A tryptophan on one of the target's helices lay beside a phenylalanine and an arginine, forming an aromatic patch with a positively charged edge. The target was a Tat pathway signal protein from Gammaproteobacteria, possibly a single domain of it, and the binder was a 73-residue minibinder.

Target sequence: MTTRRNLLAGAALTPLLPLVARAAVADAAPFTASKLVYITPLKSNGEESRCKAEVWFGWHEGSCYVVTQADAWRAQAVRQGLTRARLWVGEFGIWTDSDDAFRTAPEHMATASLVTDADLHGAVLEAMGPKYTEEGWGTWGNRFRTGLADGDRVMLRYRLDALQSTQTVVR

Starting binder sequence: MKEKEIDYKKFKKELKKFVKDFKKKNGKDYDKFEKEFSQFLRRFLKSQGIKKLPPPERNDFREYAFDQLELEE

The two are predicted to dock like this:
């Protein structure tokens, strides 16, 4: 007797386990190693805004922090509730000269907020110092500290989302 | 602690002319403005003997330039 047993009814695999998504804090190594973050806030319709820049940042307790002029469009947008942004980390040069090379790095979605806590300002600036020592931190660290203290500058916190490439695990 | 001093008054004067000429040709084409402003800034820095700016200073100048583009005439 010959039996044909070549069937795998493996179709019901996908909906099985509601594993907690592999929502990871973004791989921190690029944020620690790299000096630049490429940021574009999103418009309310989800499209990228015209505000596109590569900037210095603080990496502190899993969030990316940026100091900017208080009246900058980026800061005003956050005050008005436009808080979503895309981020890429790496050293790809000036945004407009990069041929979008920064987009080959992992994309991070983030929610921006204003940081008004002076102790947190100090902690972020302290975390930034070692990274930018050879890049003019003596001058710019002081400008950031003074500007945050007198209100000419604000600090934005970009809290990263979990990675959206979570695989819904089959049971 | 070296400070690279930009002639801010000259920058503003040349930027104002650049923005005026740009608007005349292109209106408020933001993508084109971003590229042409980068070229303008590079030329300006070269004329000042400055090779490049730290990113925070570049971003401050970029924000100022876009504000000038938005001004009513």
């Amino acid at each position: 007797m010959t039996t044909r047993r070549n069937l795998l009814a493996g179709a019901a695999l996908t909906p099985l386990l509601p594993l907690v998504a592999r929502a990871a804090v973004a791989d921190a190594a690029p944020f620690t190693a790299s000096k630049l973050v490429y940021i574009t806030p999103l418009k309310s319709n989800g499209e990228e805004s015209r505000c596109k820049a590569e900037v210095w940042f603080g990496w502190h307790e899993g969030s990316c922090y940026v100091v900017t002029q208080a009246d900058a469009w980026r800061a005003q947008a956050v005050r008005q509730g436009l808080t979503r942004a895309r981020l890429w980390v790496g050293e790809f040069g000036i945004w407009t000269d990069s041929d979008d090379a920064f987009r080959t790095a992992p994309e991070h979605m983030a929610t921006a907020s204003l940081v008004t806590d002076a102790d947190l300002h100090g902690a972020v600036l302290e975390a930034m110092g070692p990274k930018y020592t050879e890049e003019g931190w003596g001058t710019w660290g002081n400008r950031f500290r003074t500007g945050l203290a007198d209100g000419d500058r604000v600090m934005l916190r970009y809290r990263l989302d979990a990675l959206q490439s979570t695989q819904t695990v089959v049971r | 602690m070296k400070e690279k001093e930009i002639d801010y008054k000259k920058f503003k004067k040349e930027l104002k002319k650049f923005v005026k000429d740009f608007k005349k040709k292109n209106g408020k084409d933001y993508d084109k403005f971003e590229k042409e402003f980068s070229q303008f800034l590079r030329r300006f820095l070269k004329s000042q003997g400055i090779k490049k700016l730290p990113p925070p200073e570049r971003n401050d100048f970029r924000e100022y330039a876009f504000d000038q583009l938005e001004l009513e005439e």

All structures were predicted, and every effect came from comparing modelled interfaces, with nothing measured.

The patch comprised target Trp140, Arg143 and Phe144, with Trp56 nearby. Pro54, Pro55 and Pro56 of the binder rested against this region, leading into its third helix. That helix crossed a target strand at Val55 and continued toward Ala72 and Arg50, while the second helix touched target Thr96. Each mutant was built on, and compared with, the best design so far, called the template.

With alanine in place of Pro56, the binder was predicted to be looser than the template. The proline, near the start of the third helix, had packed against target Trp56, Trp140 and Phe144, whereas the mutant could not be placed reliably on the target. A proline ring stacks well on aromatic faces and stiffens the backbone, and alanine probably gave up both benefits.

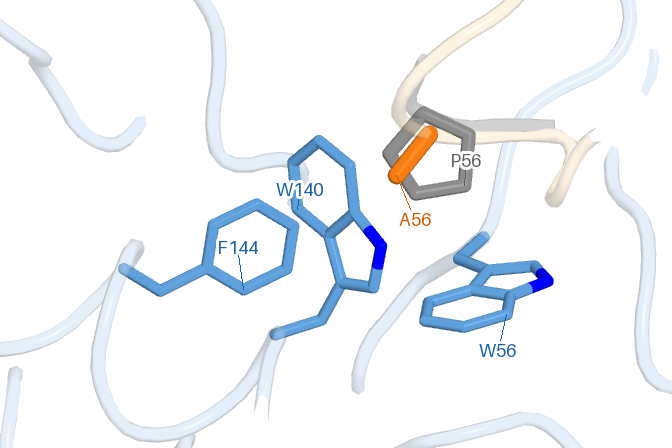
Alanine (orange) in place of Pro56 (gray), with target Trp56, Trp140 and Phe144 in blue. Here and below, any dashes link polar atoms that lie close in one sampled model; only those that persist from model to model count as bonds in the text.

When glutamine was introduced in place of Glu34, predicted binding improved. This second-helix position kept its contact with target Thr96 and added a hydrogen bond to the backbone of target Lys52. An amide can donate a hydrogen bond, which a charged carboxylate cannot, and that may explain the gain. This mutant became the template.

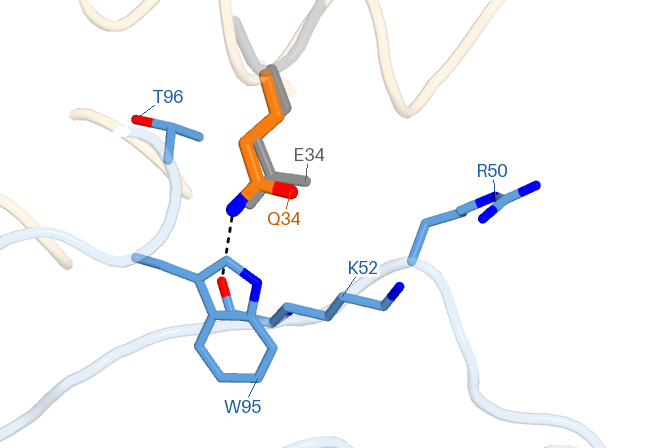
Glutamine in place of Glu34, shown with target Arg50, Lys52, Trp95 and Thr96.

With asparagine in place of Glu63, the modelled complex showed essentially unchanged binding. The glutamate, in the third helix, had packed against target Ala72, while the shorter asparagine only grazed Thr68, Gln69 and Ala72. That contact apparently contributed little in this template, which was retained.

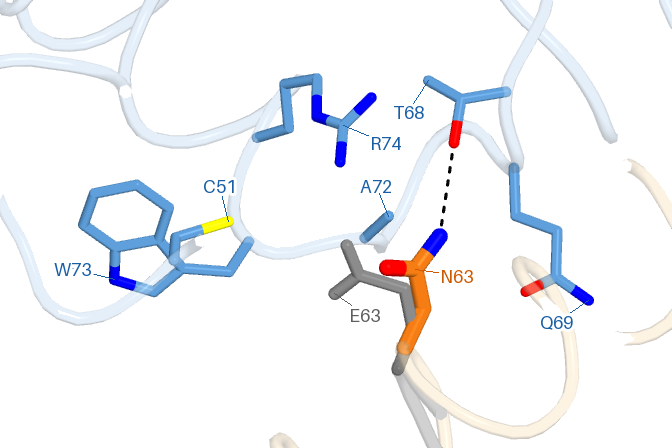
Asparagine in place of Glu63, near target Thr68, Gln69, Ala72 and Trp73.

Swapping in arginine in place of Asn59 was predicted to leave a far weaker binder. Asn59 had sat against Val55 of the target strand, and no dependable binding arrangement emerged without it. A long, charged side chain plausibly could not fit where the third helix lay close to that strand.

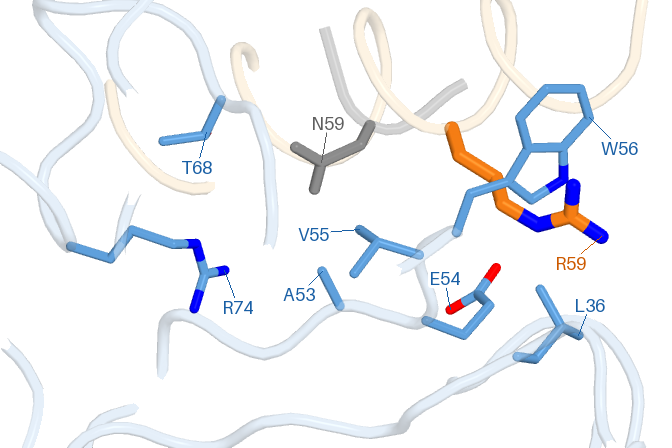
Arginine in place of Asn59, with target Ala53, Glu54, Val55 and Trp56.

Computed binding strength with glutamate in place of Gln34 and lysine in place of Glu57 seemed far lower than for the template. Reverting position 34 removed the hydrogen bond to the target's Lys52 backbone. Lys57, in the third helix, still packed on target Trp140 but brought a positive charge close to Arg143. Both changes probably hurt, and a new salt bridge from binder Glu63 to target Arg74 did not compensate.

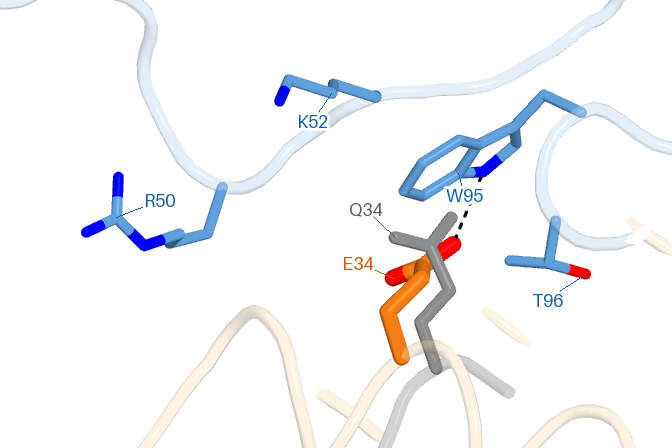
Glutamate in place of Gln34, shown with target Lys52, Trp95 and Thr96.

In the mutant with glutamate in place of Arg42 and lysine in place of Arg58, the predicted association was much weaker. Arg42, in the second helix, had formed a salt bridge with target Asp97, whereas the glutamate made no lasting contact. Arg58, in the third helix, had paired with target Glu54 and packed on Ile94; lysine lost the pairing and only brushed Ile94. Either lost salt bridge could have been responsible.

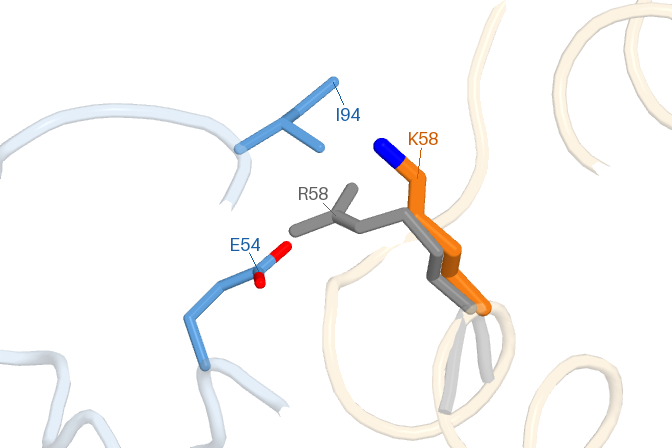
Lysine in place of Arg58, beside target Glu54 and Ile94.

With phenylalanine in place of Glu57, the binder was expected to be far looser than the template. The glutamate had packed on target Trp140, and the ring also reached Arg143, Phe144 and Arg153. However, the binder shifted, separating its Pro56 from target Trp140 and its Gln34 from the target's Lys52 backbone. The extra bulk appeared to gain local packing at the expense of the wider fit, while also removing a negative charge near target arginines.

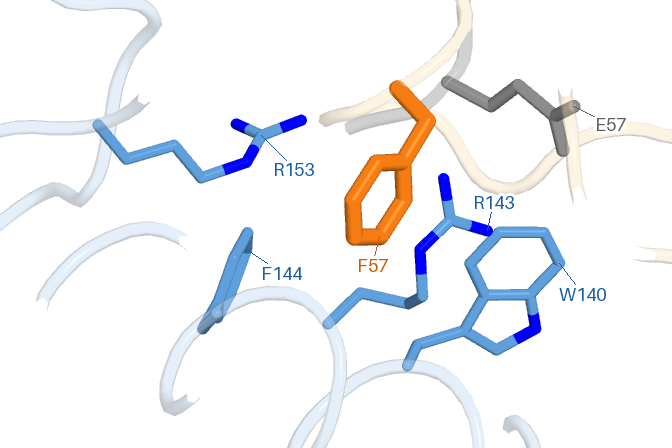
Phenylalanine in place of Glu57, among target Trp140, Arg143, Phe144 and Arg153.

When serine in place of Pro56 and isoleucine in place of Glu63 were introduced together, modelled binding weakened greatly. Ser56 touched target Val55 instead of the aromatic cluster, and Ile63 packed on target Cys51 and Trp73 instead of Ala72. The binder moved, losing the hydrogen bonds made by its Gln34 and Ser38. The result agreed with a need for proline at position 56, although the two mutations could not be separated.

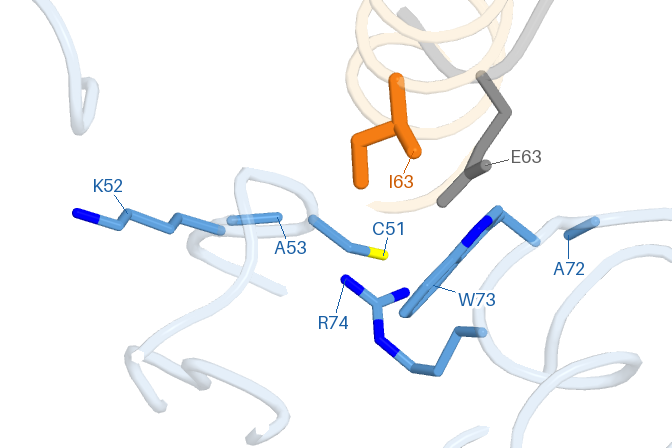
Isoleucine in place of Glu63, with target Cys51, Ala72, Trp73 and Arg74.

With leucine in place of Lys4, the complex showed improved binding in the prediction. Neither side chain, in the binder's N-terminal loop, made steady contact with the target, so the contacts did not explain the gain. The mutant became the template, and in it binder Glu63 also hydrogen-bonded to the backbone of target Trp73.

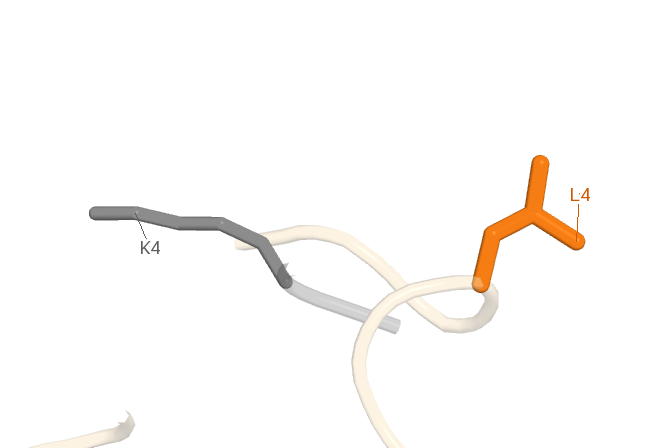
Leucine in place of Lys4, with the old binder laid onto the new pose and no target residue close enough to draw.

Swapping in alanine in place of Pro55 and asparagine in place of Glu63 gave a binder predicted to be much weaker. Pro55 had packed on target Leu36 and Trp56, and alanine kept neither contact. The binder adopted a different orientation, with Asn63 leaving target Ala72 and Trp73 for Ala53 and the Glu54 backbone. Losing the proline's nonpolar fit, the glutamate's hydrogen bond, or both may have unseated the helix.

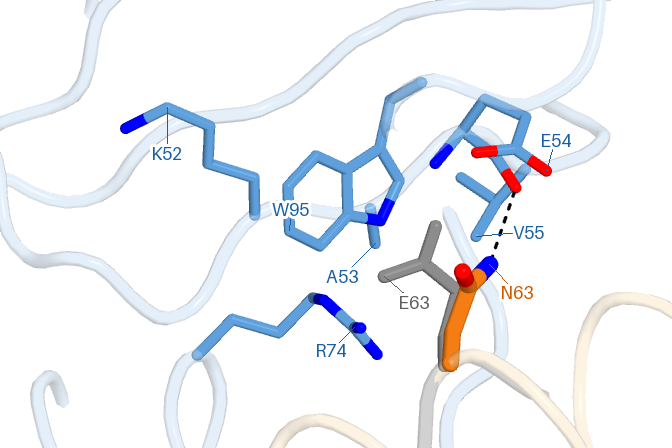
Asparagine in place of Glu63, near target Ala53 and Glu54, with the old binder laid onto the new pose.

Predicted binding strength with leucine in place of Phe66 was lower than for the template. The phenylalanine, late in the third helix, had packed against target Arg50, whereas leucine only skimmed Cys51. Neighboring contacts rearranged, with binder Asp31 and Gln34 switching from target Lys52 to Arg50. A flat aromatic ring probably offered the arginine a better surface than a branched aliphatic group did.

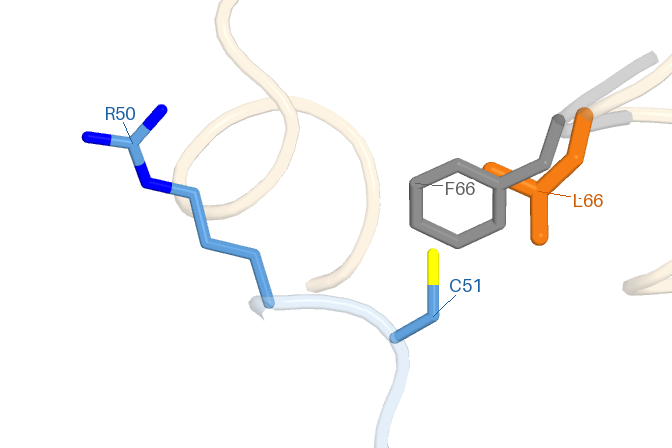
Leucine in place of Phe66, beside target Arg50 and Cys51.

In the mutant with tryptophan in place of both Glu3 and Glu63, the computed association was far weaker. Glu3, in the N-terminal loop, had no stable target contact, while Glu63 had engaged target Ala72 and the Trp73 backbone. The mutant had no trustworthy placement. A bulky indole at the interface position was the likelier cause, but was not tested alone.

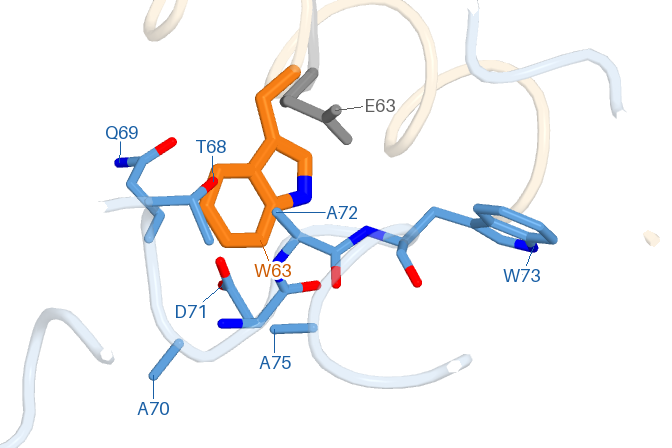
Tryptophan in place of Glu63, laid onto the earlier design's pose near target Gln69, Ala72 and Trp73.

With asparagine in place of Glu63 as the sole mutation, now in the Leu4 template, the binder was predicted to be far looser. Asn63 still touched target Ala72 but hydrogen-bonded to Gln69 instead of the Trp73 backbone. The binder shifted, and its Asp31 and Gln34 lost hold of target Lys52. The same mutation had been neutral earlier, before Glu63 made that backbone bond, suggesting that its cost depended on how the template was seated.

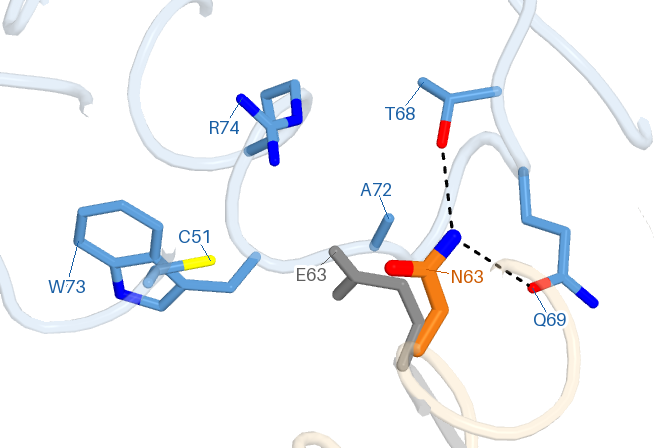
Asparagine in place of Glu63, with target Gln69, Ala72, Trp73 and Arg74.

When lysine in place of Glu3 and arginine in place of Pro55 were introduced, predicted binding fell sharply. Glu3 had made no steady contact, but Pro55 had lain against target Leu36 and Trp56, and the mutant yielded no reliable complex. A long cationic side chain seemed ill suited to that nonpolar spot, though a contribution from Lys3 could not be excluded.

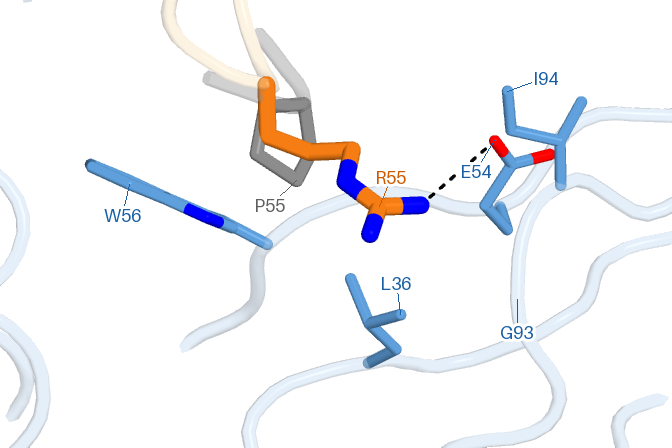
Arginine in place of Pro55, shown with target Leu36, Glu54, Trp56 and Ile94.

With histidine in place of Glu63, the modelled complex showed severely impaired binding. The glutamate's contacts with target Ala72 and Trp73 gave way to an uncertain placement. Like asparagine, histidine lacks the flexible, negatively charged arm that apparently suited this site in this template.

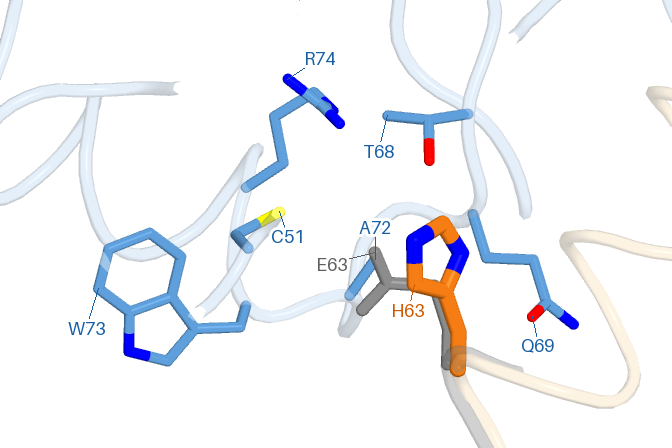
Histidine in place of Glu63, laid onto the earlier design's pose near target Ala72, Trp73 and Arg74.

Swapping in arginine in place of Glu57 was expected to leave a far weaker binder. Packing on target Trp140 persisted, but a positive charge again sat close to target Arg143, and binder Glu63 traded its Trp73 backbone bond for a salt bridge with target Arg74. Together with the lysine and phenylalanine mutants, this suggested that position 57 needed a negative charge, and that touching the tryptophan was not enough.

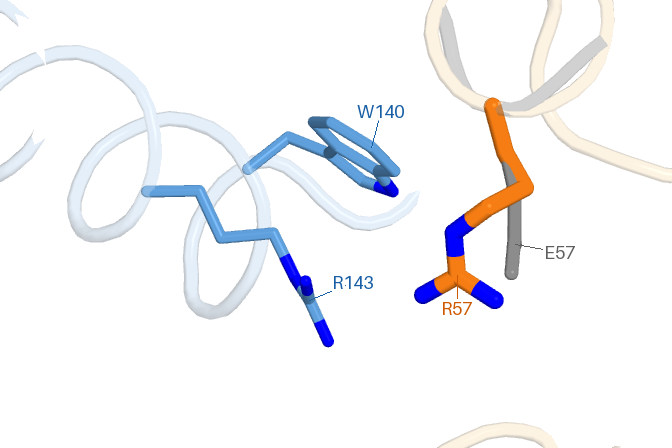
Arginine in place of Glu57, beside target Trp140 and Arg143.

Computed binding strength with glutamine in place of Glu70 seemed lower than for the template. In the loop after the third helix, a salt bridge to target Arg50 became a hydrogen bond from a neutral amide, and binder Glu63 lost its bond to the target's Trp73 backbone. Because the two side chains are similar in shape, the missing charge was the probable cause.

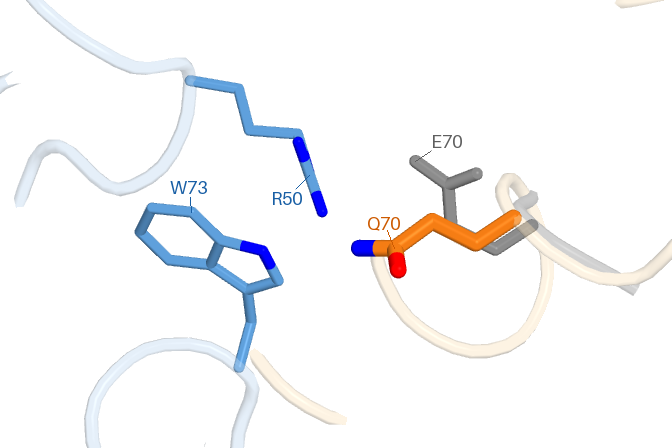
Glutamine in place of Glu70, with target Arg50 and Trp73.

In the mutant with leucine in place of Asp67 and aspartate in place of Glu72, the predicted association was stronger than in the template. Asp67, in the third helix, had lain near the like-charged target Asp71, whereas leucine packed on target Trp73. Position 72, in the C-terminal loop, made no steady contact in either form. The binder shifted, bringing its Leu4 and Ile6 onto target Trp140 while giving up bonds from its Asp31, Gln34 and Ser38. Exchanging repulsion for nonpolar packing was a plausible explanation, although neither mutation was isolated. Both were carried forward.

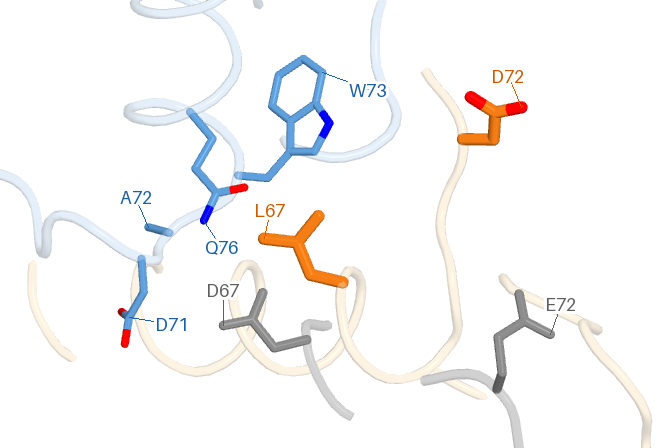
Leucine in place of Asp67 and aspartate in place of Glu72, with target Asp71, Ala72, Trp73 and Gln76.

That mutant was the best design overall, differing from the start by Leu4, Gln34, Leu67 and Asp72. Its interface was modelled with confidence, and its predicted binding was far better than that of the starting design.

Final binder sequence: MKELEIDYKKFKKELKKFVKDFKKKNGKDYDKFQKEFSQFLRRFLKSQGIKKLPPPERNDFREYAFLQLELDE

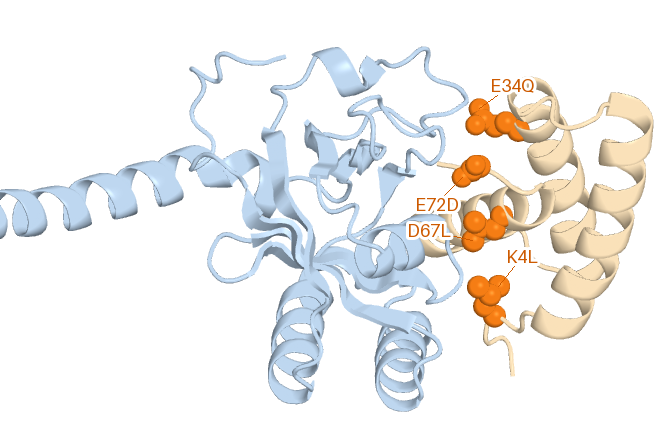
The final complex, with the target in pale blue, the binder in pale orange and side chains that differ from the start as orange spheres.

Overall, the predictions favored a binder whose third helix and preceding prolines carried the interface. Compact, rigid rings at binder positions 54 to 56 suited the target's aromatic cluster around Trp56, with the clearest evidence for Pro56. Glutamate was preferred at position 57, where it finally paired with target Arg153, and at position 63, where it reached the Trp73 backbone and Arg74. A small polar residue at position 59 fitted against the target strand, and Arg58 paired with target Glu54, though it was never varied alone. An aromatic ring at 66, an acid at 70 and an amide at 34 were each favored in the templates where they were tested, although their contacts changed in the final arrangement. Leucines at 4 and 67 ended up against target Trp140 and Trp73, respectively.

The predictions argued against positive charge or aromatic bulk at position 57, arginine at 59, and replacing Pro56 or, once it was anchored, Glu63. More tentatively, they disfavored replacing Pro55 or leaving an acid beside target Asp71.